The target was a Rieske (2Fe-2S) protein from Acinetobacter: MQAHSLISWSSLKPLQPAYALAVNVDLMVLRLEDDDAEQVVVMYGRCQHRGALMADAHIQGDKIVCGLHGSHYIYKTGINPRYLNKNLQKFKAWGRERSGFCRFRRN

The starting binder was a nanobody, numbered here sequentially rather than by an antibody scheme: QVQLVESGGGSVQAGGSLRLSCAASGKTSSILFMGWFRQAPGKEREGVAALDRATGSTYYADSVKGRFTVSLDNAKNTVYLQMNSLKPEDTALYYCAAVALSSDNEYYEELKLYWGQGTQVTVSA

Here is the predicted structure of the unmutated complex.
């Protein structure tokens, strides 16, 4: 099994959504604050409502909010608390490589 | 696997109250959220209320806010829906739902959505 490099770790700012493309899938990458046990979140990068890029979304409290129609997802889980059947898939991911890359497992 | 069993449905006059219960069993430690959906005849199933097990945060549909309260008894793995000031528009089949995290996948954090069988709530004018 191989990890896929997504994006330079140094290009990520805490709680600022970033776009990555891997294996023809749009992804949202979110570096968490340094005191968080989980350092980075990677999820499917298209909102369940009309497919807006989640990398263009904004952070509000514990949620990432799609800009098109305001869909809310808890960014640590991908769960939409209003519509529990419209969650975003979260991928297992990590940072802190000495090369400075965020990586994830796919396939 | 998670199993969900609802109870507490029934008929009530407008302005009345009902309390729904949903007992979870199986791999309940994997449950992240529990909540309630409803479906009236001819309408899509809609979210009513949800509760985050880790934080205790609650979420409500606008149509029920201030009238319905979701709560959890962690010792019994049971979520409740207290429904007050019921209206005929609240008439629906009410489903318990749970979102659980699967640990069997090495590539992504799979979320599984589990449903109960539903319990009927009927509110007469």
């Amino acid at each position: 099994m191989q990890a896929h490099s997504l994006i330079s770790w140094s290009s990520l700012k805490p709680l600022q959504p970033a776009y990555a493309l891997a294996v023809n899938v749009d992804l949202m990458v979110l570096r968490l604050e340094d005191d968080d046990a989980e350092q980075v979140v990677v999820m499917y990068g298209r909102c369940q409502h009309r497919g807006a890029l989640m990398a263009d979304a904004h952070i509000q409290g514990d949620k990432i909010v799609c800009g098109l129609h305001g869909s809310h997802y808890i960014y640590k889980t991908g769960i939409n608390p209003r519509y529990l059947n419209k969650n975003l898939q979260k991928f297992k991911a990590w940072g802190r490589e000495r090369s400075g890359f965020c990586r994830f497992r796919r396939n | 696997q998670v199993q969900l069993v609802e109870s507490g449905g029934g008929s009530v006059q407008a302005g009345g109250s009902l309390r729904l219960s949903c007992a979870a069993s199986g791999k309940t430690s994997s449950i992240l959220f529990m909540g309630w959906f409803r479906q009236a005849p001819g309408k899509e199933r809609e979210g009513v209320a949800a509760l985050d097990r880790a934080t205790g945060s609650t979420y409500y549909a606008d149509s029920v806010k201030g009238r319905f309260t979701v709560s959890l008894d962690n010792a019994k793995n049971t979520v409740y829906l207290q429904m007050n000031s019921l209206k005929p528009e609240d008439t629906a089949l009410y489903y318990c739902a749970a979102v659980a995290l699967s640990s069997d996948n090495e590539y992504y954090e799979e979320l599984k959505l589990y449903w109960g069988q539903g319990t009927q709530v009927t509110v007469s004018a």

The site had two main parts. The binder's CDRs and framework surrounded a hydrophobic patch formed by target Ile74, Ile79, Pro81 and Leu84, while CDR3 also ran along target Gln89 to Lys92, pairing backbone with backbone. All structures and outcomes here were computed, not measured, and real binding may differ.

## Candidate 1: Y108L

Tyr108 in CDR3 lay against target Gln89 and Phe91. Swapping it for leucine was predicted to boost binding, and this candidate became the parent sequence. Leucine kept both contacts, suggesting that a hydrophobic side chain sufficed without the ring or hydroxyl.

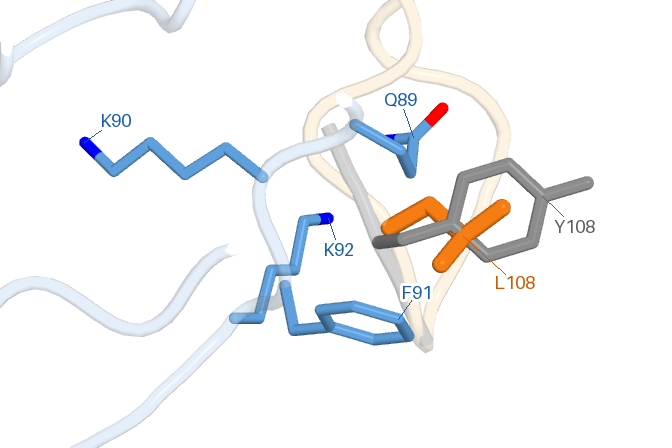
Y108L beside target Gln89 to Lys92, with the old side chain gray, the new one orange and target residues blue. The close-ups each come from a single predicted structure, whose polar contacts are dashed; the description keeps to bonds found in a majority of the models.

## Candidate 2: R53K and L111V

Arg53 in CDR2 had no consistent partner, while Leu111 in CDR3 touched target Ile79 and Asn87. Together the swaps boosted predicted binding, and both were carried forward.

Lys53 remained unengaged, and Val111 kept leucine's partners. New backbone hydrogen bonds linked binder Tyr60 to target Arg82 and binder Ser103 to target Lys92. The smaller valine may have let the loops settle, although this candidate could not separate the two swaps.

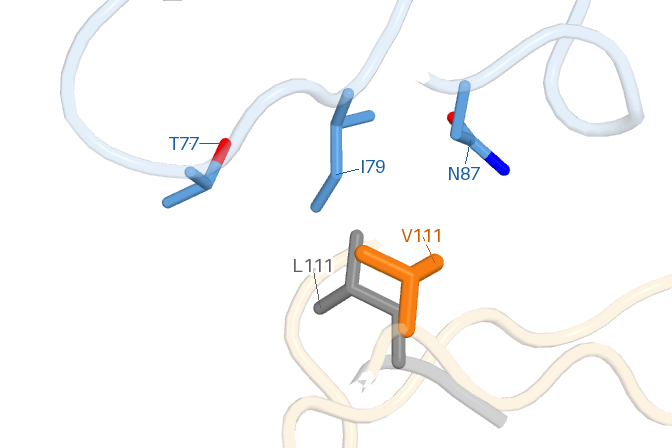
L111V with target Thr77, Ile79 and Asn87.

## Candidate 3: F33L and S103Y

Phe33 in CDR1 covered target Ile74, Ile79, Pro81 and Leu84, and Ser103 in CDR3 made a backbone hydrogen bond to target Lys92. Predicted binding fell sharply, and the binder could not be placed reliably. Leucine may have covered the patch poorly, or tyrosine may have crowded CDR3.

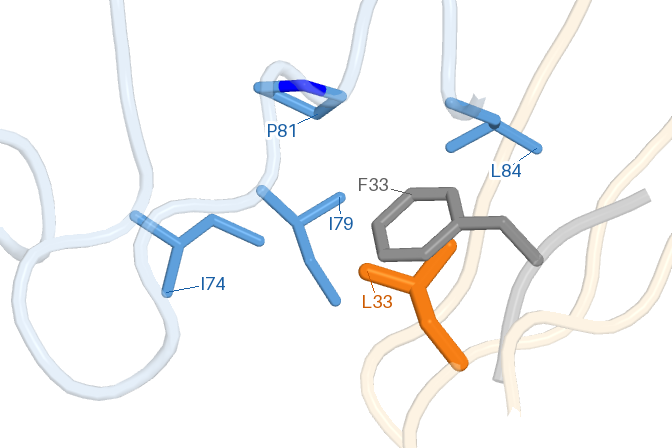
F33L with target Ile74, Ile79, Pro81 and Leu84.

## Candidate 4: E110L

Glu110 in CDR3 only grazed target Gln89. Leucine there was predicted to diminish binding greatly.

The direct contact stayed marginal, but binder Ser103 lost its bond to target Lys92, and binder Glu109 approached the like-charged target Glu38. Salt bridges also formed, from binder Glu109 to target Lys90 and from binder Asp62 to target Arg82. The harm may have been indirect, through a rearranged CDR3.

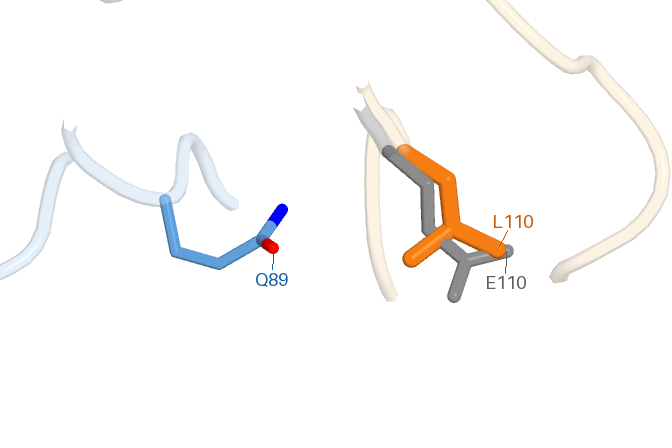
E110L beside target Gln89.

## Candidate 5: S57N, S102A and E110L

Binder Ser57 and Ser102 had no lasting contacts, and Glu110 brushed target Gln89. The triple swap brought a large drop in predicted binding and yielded no dependable pose. E110L had been damaging alone in this parent sequence and may have been enough to explain the result.

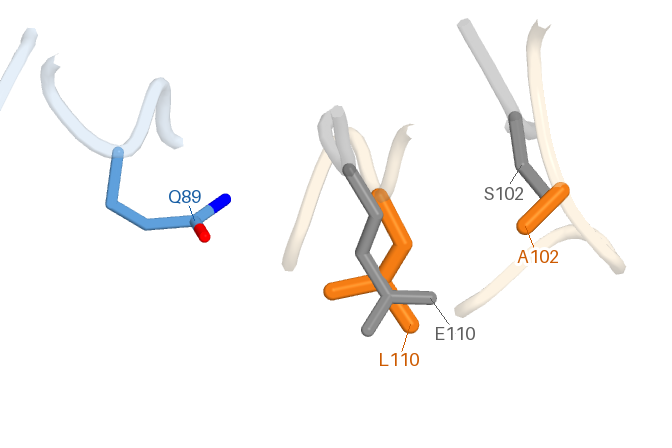
E110L and S102A with target Gln89.

## Candidate 6: D52L

Asp52 in CDR2 made no regular contact with the target. With leucine in its place, binding was predicted to be much weaker.

Leu52 just reached target Asp62 and Ile74. The framework gained contacts with target Pro81, Arg82 and Tyr83, but binder Leu32, Phe33 and Phe37 lost target Ile79, Leu84 and Asn85, respectively. In this background, leucine seemingly disturbed the existing packing without finding a snug seat itself.

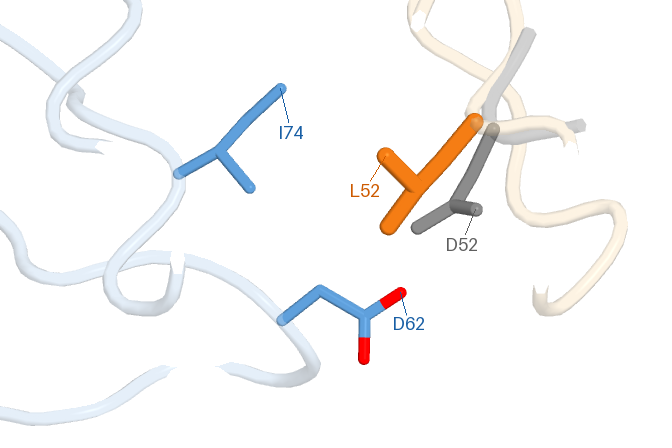
D52L with target Asp62 and Ile74, the old binder overlaid on the new pose.

## Candidate 7: S57N

Ser57 in CDR2, which lacked a steady partner, became asparagine. Predicted binding was essentially unchanged, and the parent sequence stood. Asparagine found no partner either, as might be expected for a polar exchange outside the interface.

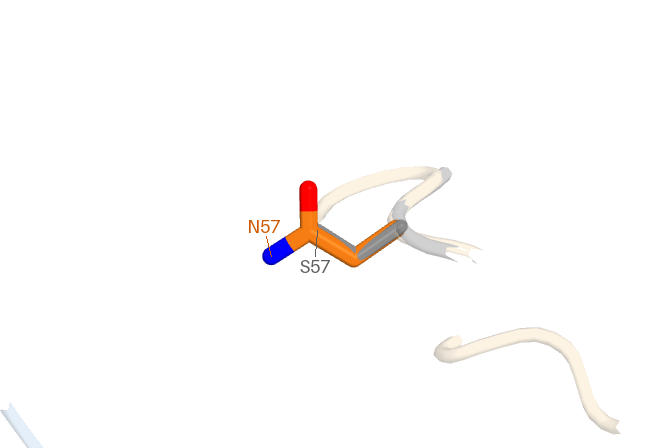
S57N, with no target residue near enough to draw.

## Candidate 8: Y59W

Tyr59 in CDR2 rested on target Pro81 and Arg82. Tryptophan was predicted to boost binding and entered the parent sequence. It lay against target Arg82 and Tyr83, where its broader ring may have offered enough packing to outweigh the loss of the bond between binder Tyr60 and target Arg82.

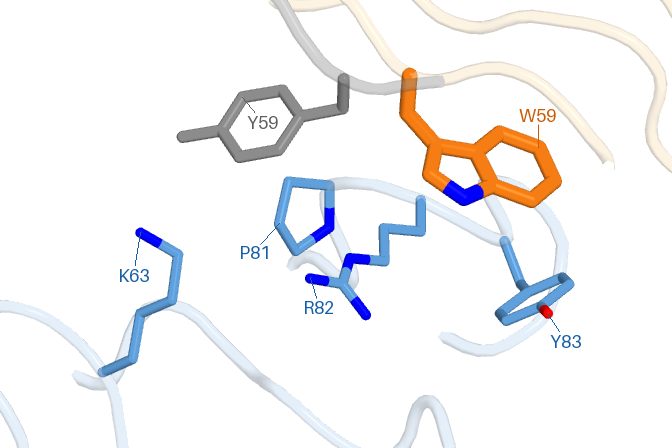
Y59W with target Lys63, Pro81, Arg82 and Tyr83.

## Candidate 9: S57N

Binder Ser57, still without a consistent contact, was swapped in the Trp59 background. This made no appreciable difference to predicted binding and was not kept. Asn57 apparently remained too far from the target to matter.

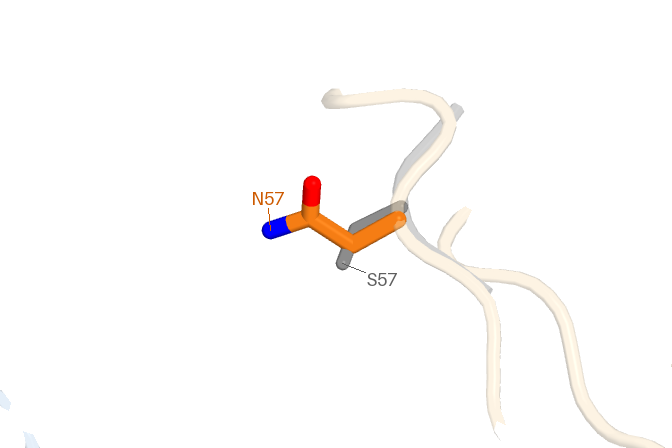
S57N, with no target residue within drawing range.

## Candidate 10: E110L

Binder Glu110, still skimming target Gln89, was replaced with Trp59 present. Expected binding diminished steeply.

Leucine likewise hardly met the target. Binder Ser103 again lost target Lys92, and binder Glu109 bridged to target Lys90 while nearing target Glu38. Binder Leu101 also left target Thr77, as binder Leu113 gained target Leu84. The recurring pattern suggested an effect on the shape of CDR3.

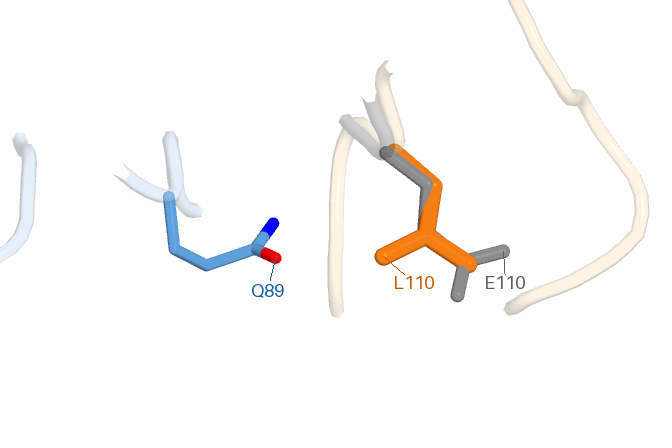
E110L next to target Gln89.

## Candidate 11: L32G, Y107D and L108I

Leu32 in CDR1 touched target Ile79. In CDR3, Tyr107 paired its backbone with target Lys92 and lay along target Arg105, Arg106 and Asn107, while Leu108 met target Gln89 and Phe91. These swaps were predicted to diminish binding severely, and no trustworthy pose emerged.

Glycine and aspartate both removed packing surface, and isoleucine put a branch next to the paired backbone. Any of these could have contributed.

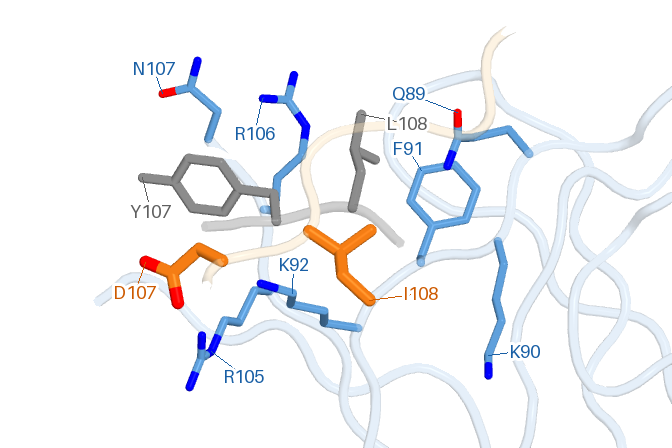
Y107D and L108I overlaid on the earlier pose, with target Gln89 to Lys92 and Arg105 to Asn107.

## Candidate 12: V111L

Binder Val111 sat against target Ile79 and Asn87. Restoring leucine diminished predicted binding, so valine stayed.

Leu111 kept only target Ile79, and the pose shifted. The framework gained target Pro81, Tyr83 and a salt bridge to Arg82, while binder Leu32, Phe37 and Ala50 lost contacts. Valine apparently suited this parent sequence better, which supported a role for it in candidate 2.

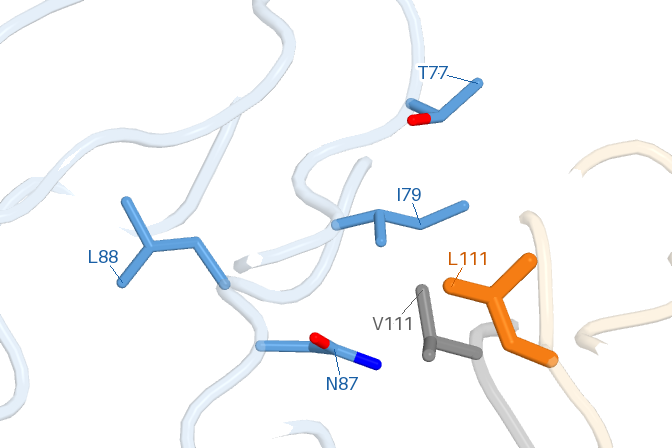
V111L with target Thr77, Ile79, Asn87 and Leu88.

## Candidate 13: D52L, W59Y and V111L

Binder Asp52 had no stable contact, Trp59 touched target Arg82 and Tyr83, and Val111 touched target Ile79 and Asn87. The combination was predicted to boost binding and became the parent sequence.

In a shifted pose, binder Leu52 met target Ile74. Tyr59 hydrogen-bonded to target Asp62 and also lay against Lys63, Ile74 and Pro81, while Leu111 kept only target Asn87. Framework Phe37, Glu44 and Glu46 gained target Pro81, Tyr83 and Arg82, respectively, although the contacts lost in candidate 6 were lost again.

Each incoming residue had fared worse than its alternative in a single swap, so the gain appeared cooperative. Both leucines had separately drawn the framework toward target Tyr83, and together with tyrosine they may have fitted that arrangement properly.

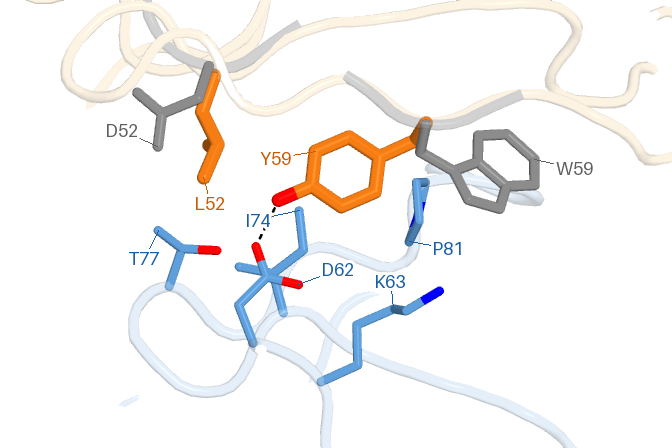
W59Y and D52L with target Asp62, Lys63, Ile74 and Pro81, the old binder overlaid on the new pose.

## Candidate 14: E110L

In the shifted pose, binder Glu110 still had only a glancing contact with target Gln89. Leucine left predicted binding about level and was not adopted. It too scarcely touched the target. This parent sequence already held Glu109 near target Glu38 and Lys90, so the swap perhaps had less to disturb.

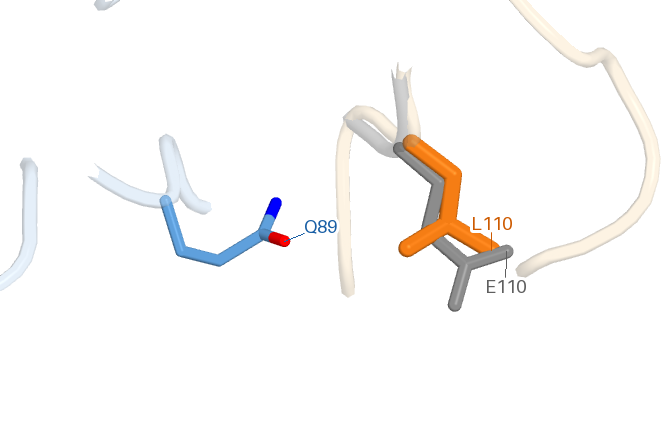
E110L with target Gln89.

## Candidate 15: S57N

Binder Ser57 now lightly touched target Asp62. Predicted binding held steady with asparagine, and serine was retained. Asn57 did form a hydrogen bond to that aspartate, but the cost of displacing water may have cancelled the benefit.

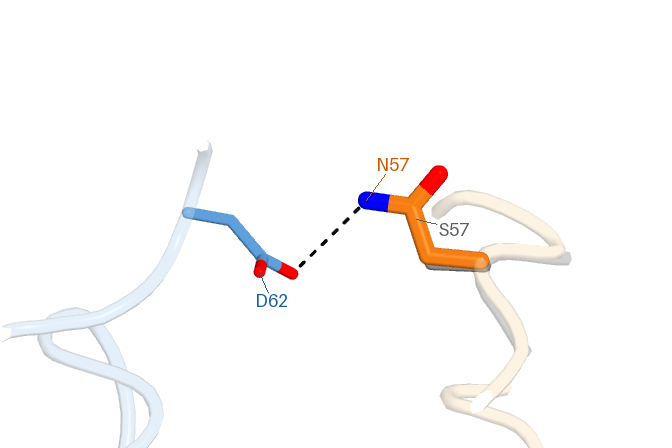
S57N beside target Asp62.

## Candidate 16: Y107G

Binder Tyr107 paired its backbone with target Lys92 and leaned on target Arg105 to Asn107. Glycine was predicted to diminish binding.

Gly107 barely reached target Arg105. Binder Asn105 lost its bond to target Lys92, and binder Leu108 moved from target Gln89 and Phe91 to target Asn107. The ring probably helped hold its neighbours in register, which flexible glycine could not do.

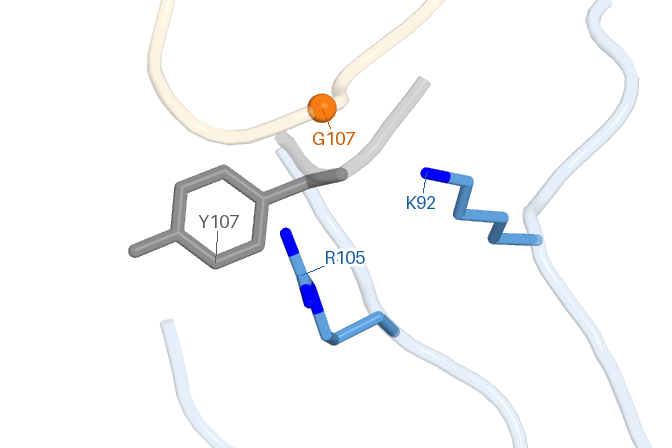
Y107G with target Lys92 and Arg105, the old binder overlaid on the new pose.

## What the predictions favored

Candidate 13 was the best design, with this sequence: QVQLVESGGGSVQAGGSLRLSCAASGKTSSILFMGWFRQAPGKEREGVAALLKATGSTYYADSVKGRFTVSLDNAKNTVYLQMNSLKPEDTALYYCAAVALSSDNEYLEELKLYWGQGTQVTVSA

It differed from the start by D52L, R53K and Y108L, and its confidently modelled interface was predicted to bind far better.

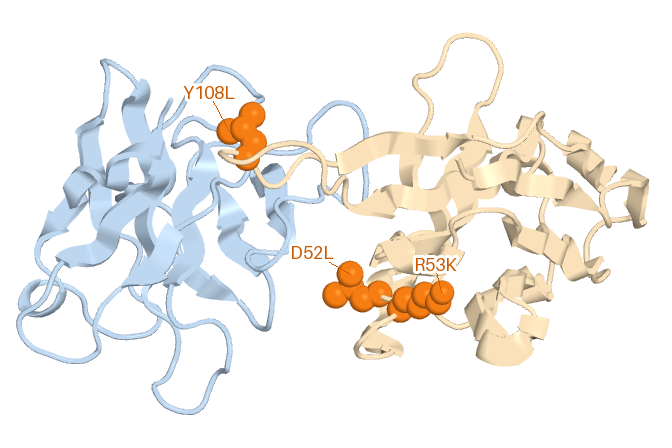
The final complex, with the target pale blue, the binder pale orange and side chains changed from the start as orange spheres.

The predictions favored hydrophobic cover for target Ile74, Ile79, Pro81 and Leu84, supplied by binder Phe33, Phe37, Leu52, Val99, Leu113 and Trp115. Beside that patch, binder Glu46 offered a negative charge to target Arg82, and binder Tyr59 offered a hydrogen bond to target Asp62. Binder positions 52, 59 and 111 worked as a set, with leucine, tyrosine and leucine doing best.

Along target Lys90 to Lys92, the preferred CDR3 paired through the backbones of Tyr107 and Glu109, with a large ring at 107 and leucine at 108. Asparagine at binder position 57 added nothing, and leucine at 110 was neutral at best. The predictions argued against stripping the side chain from binder Tyr107 and, less certainly, against shrinking Phe33 or enlarging Ser103.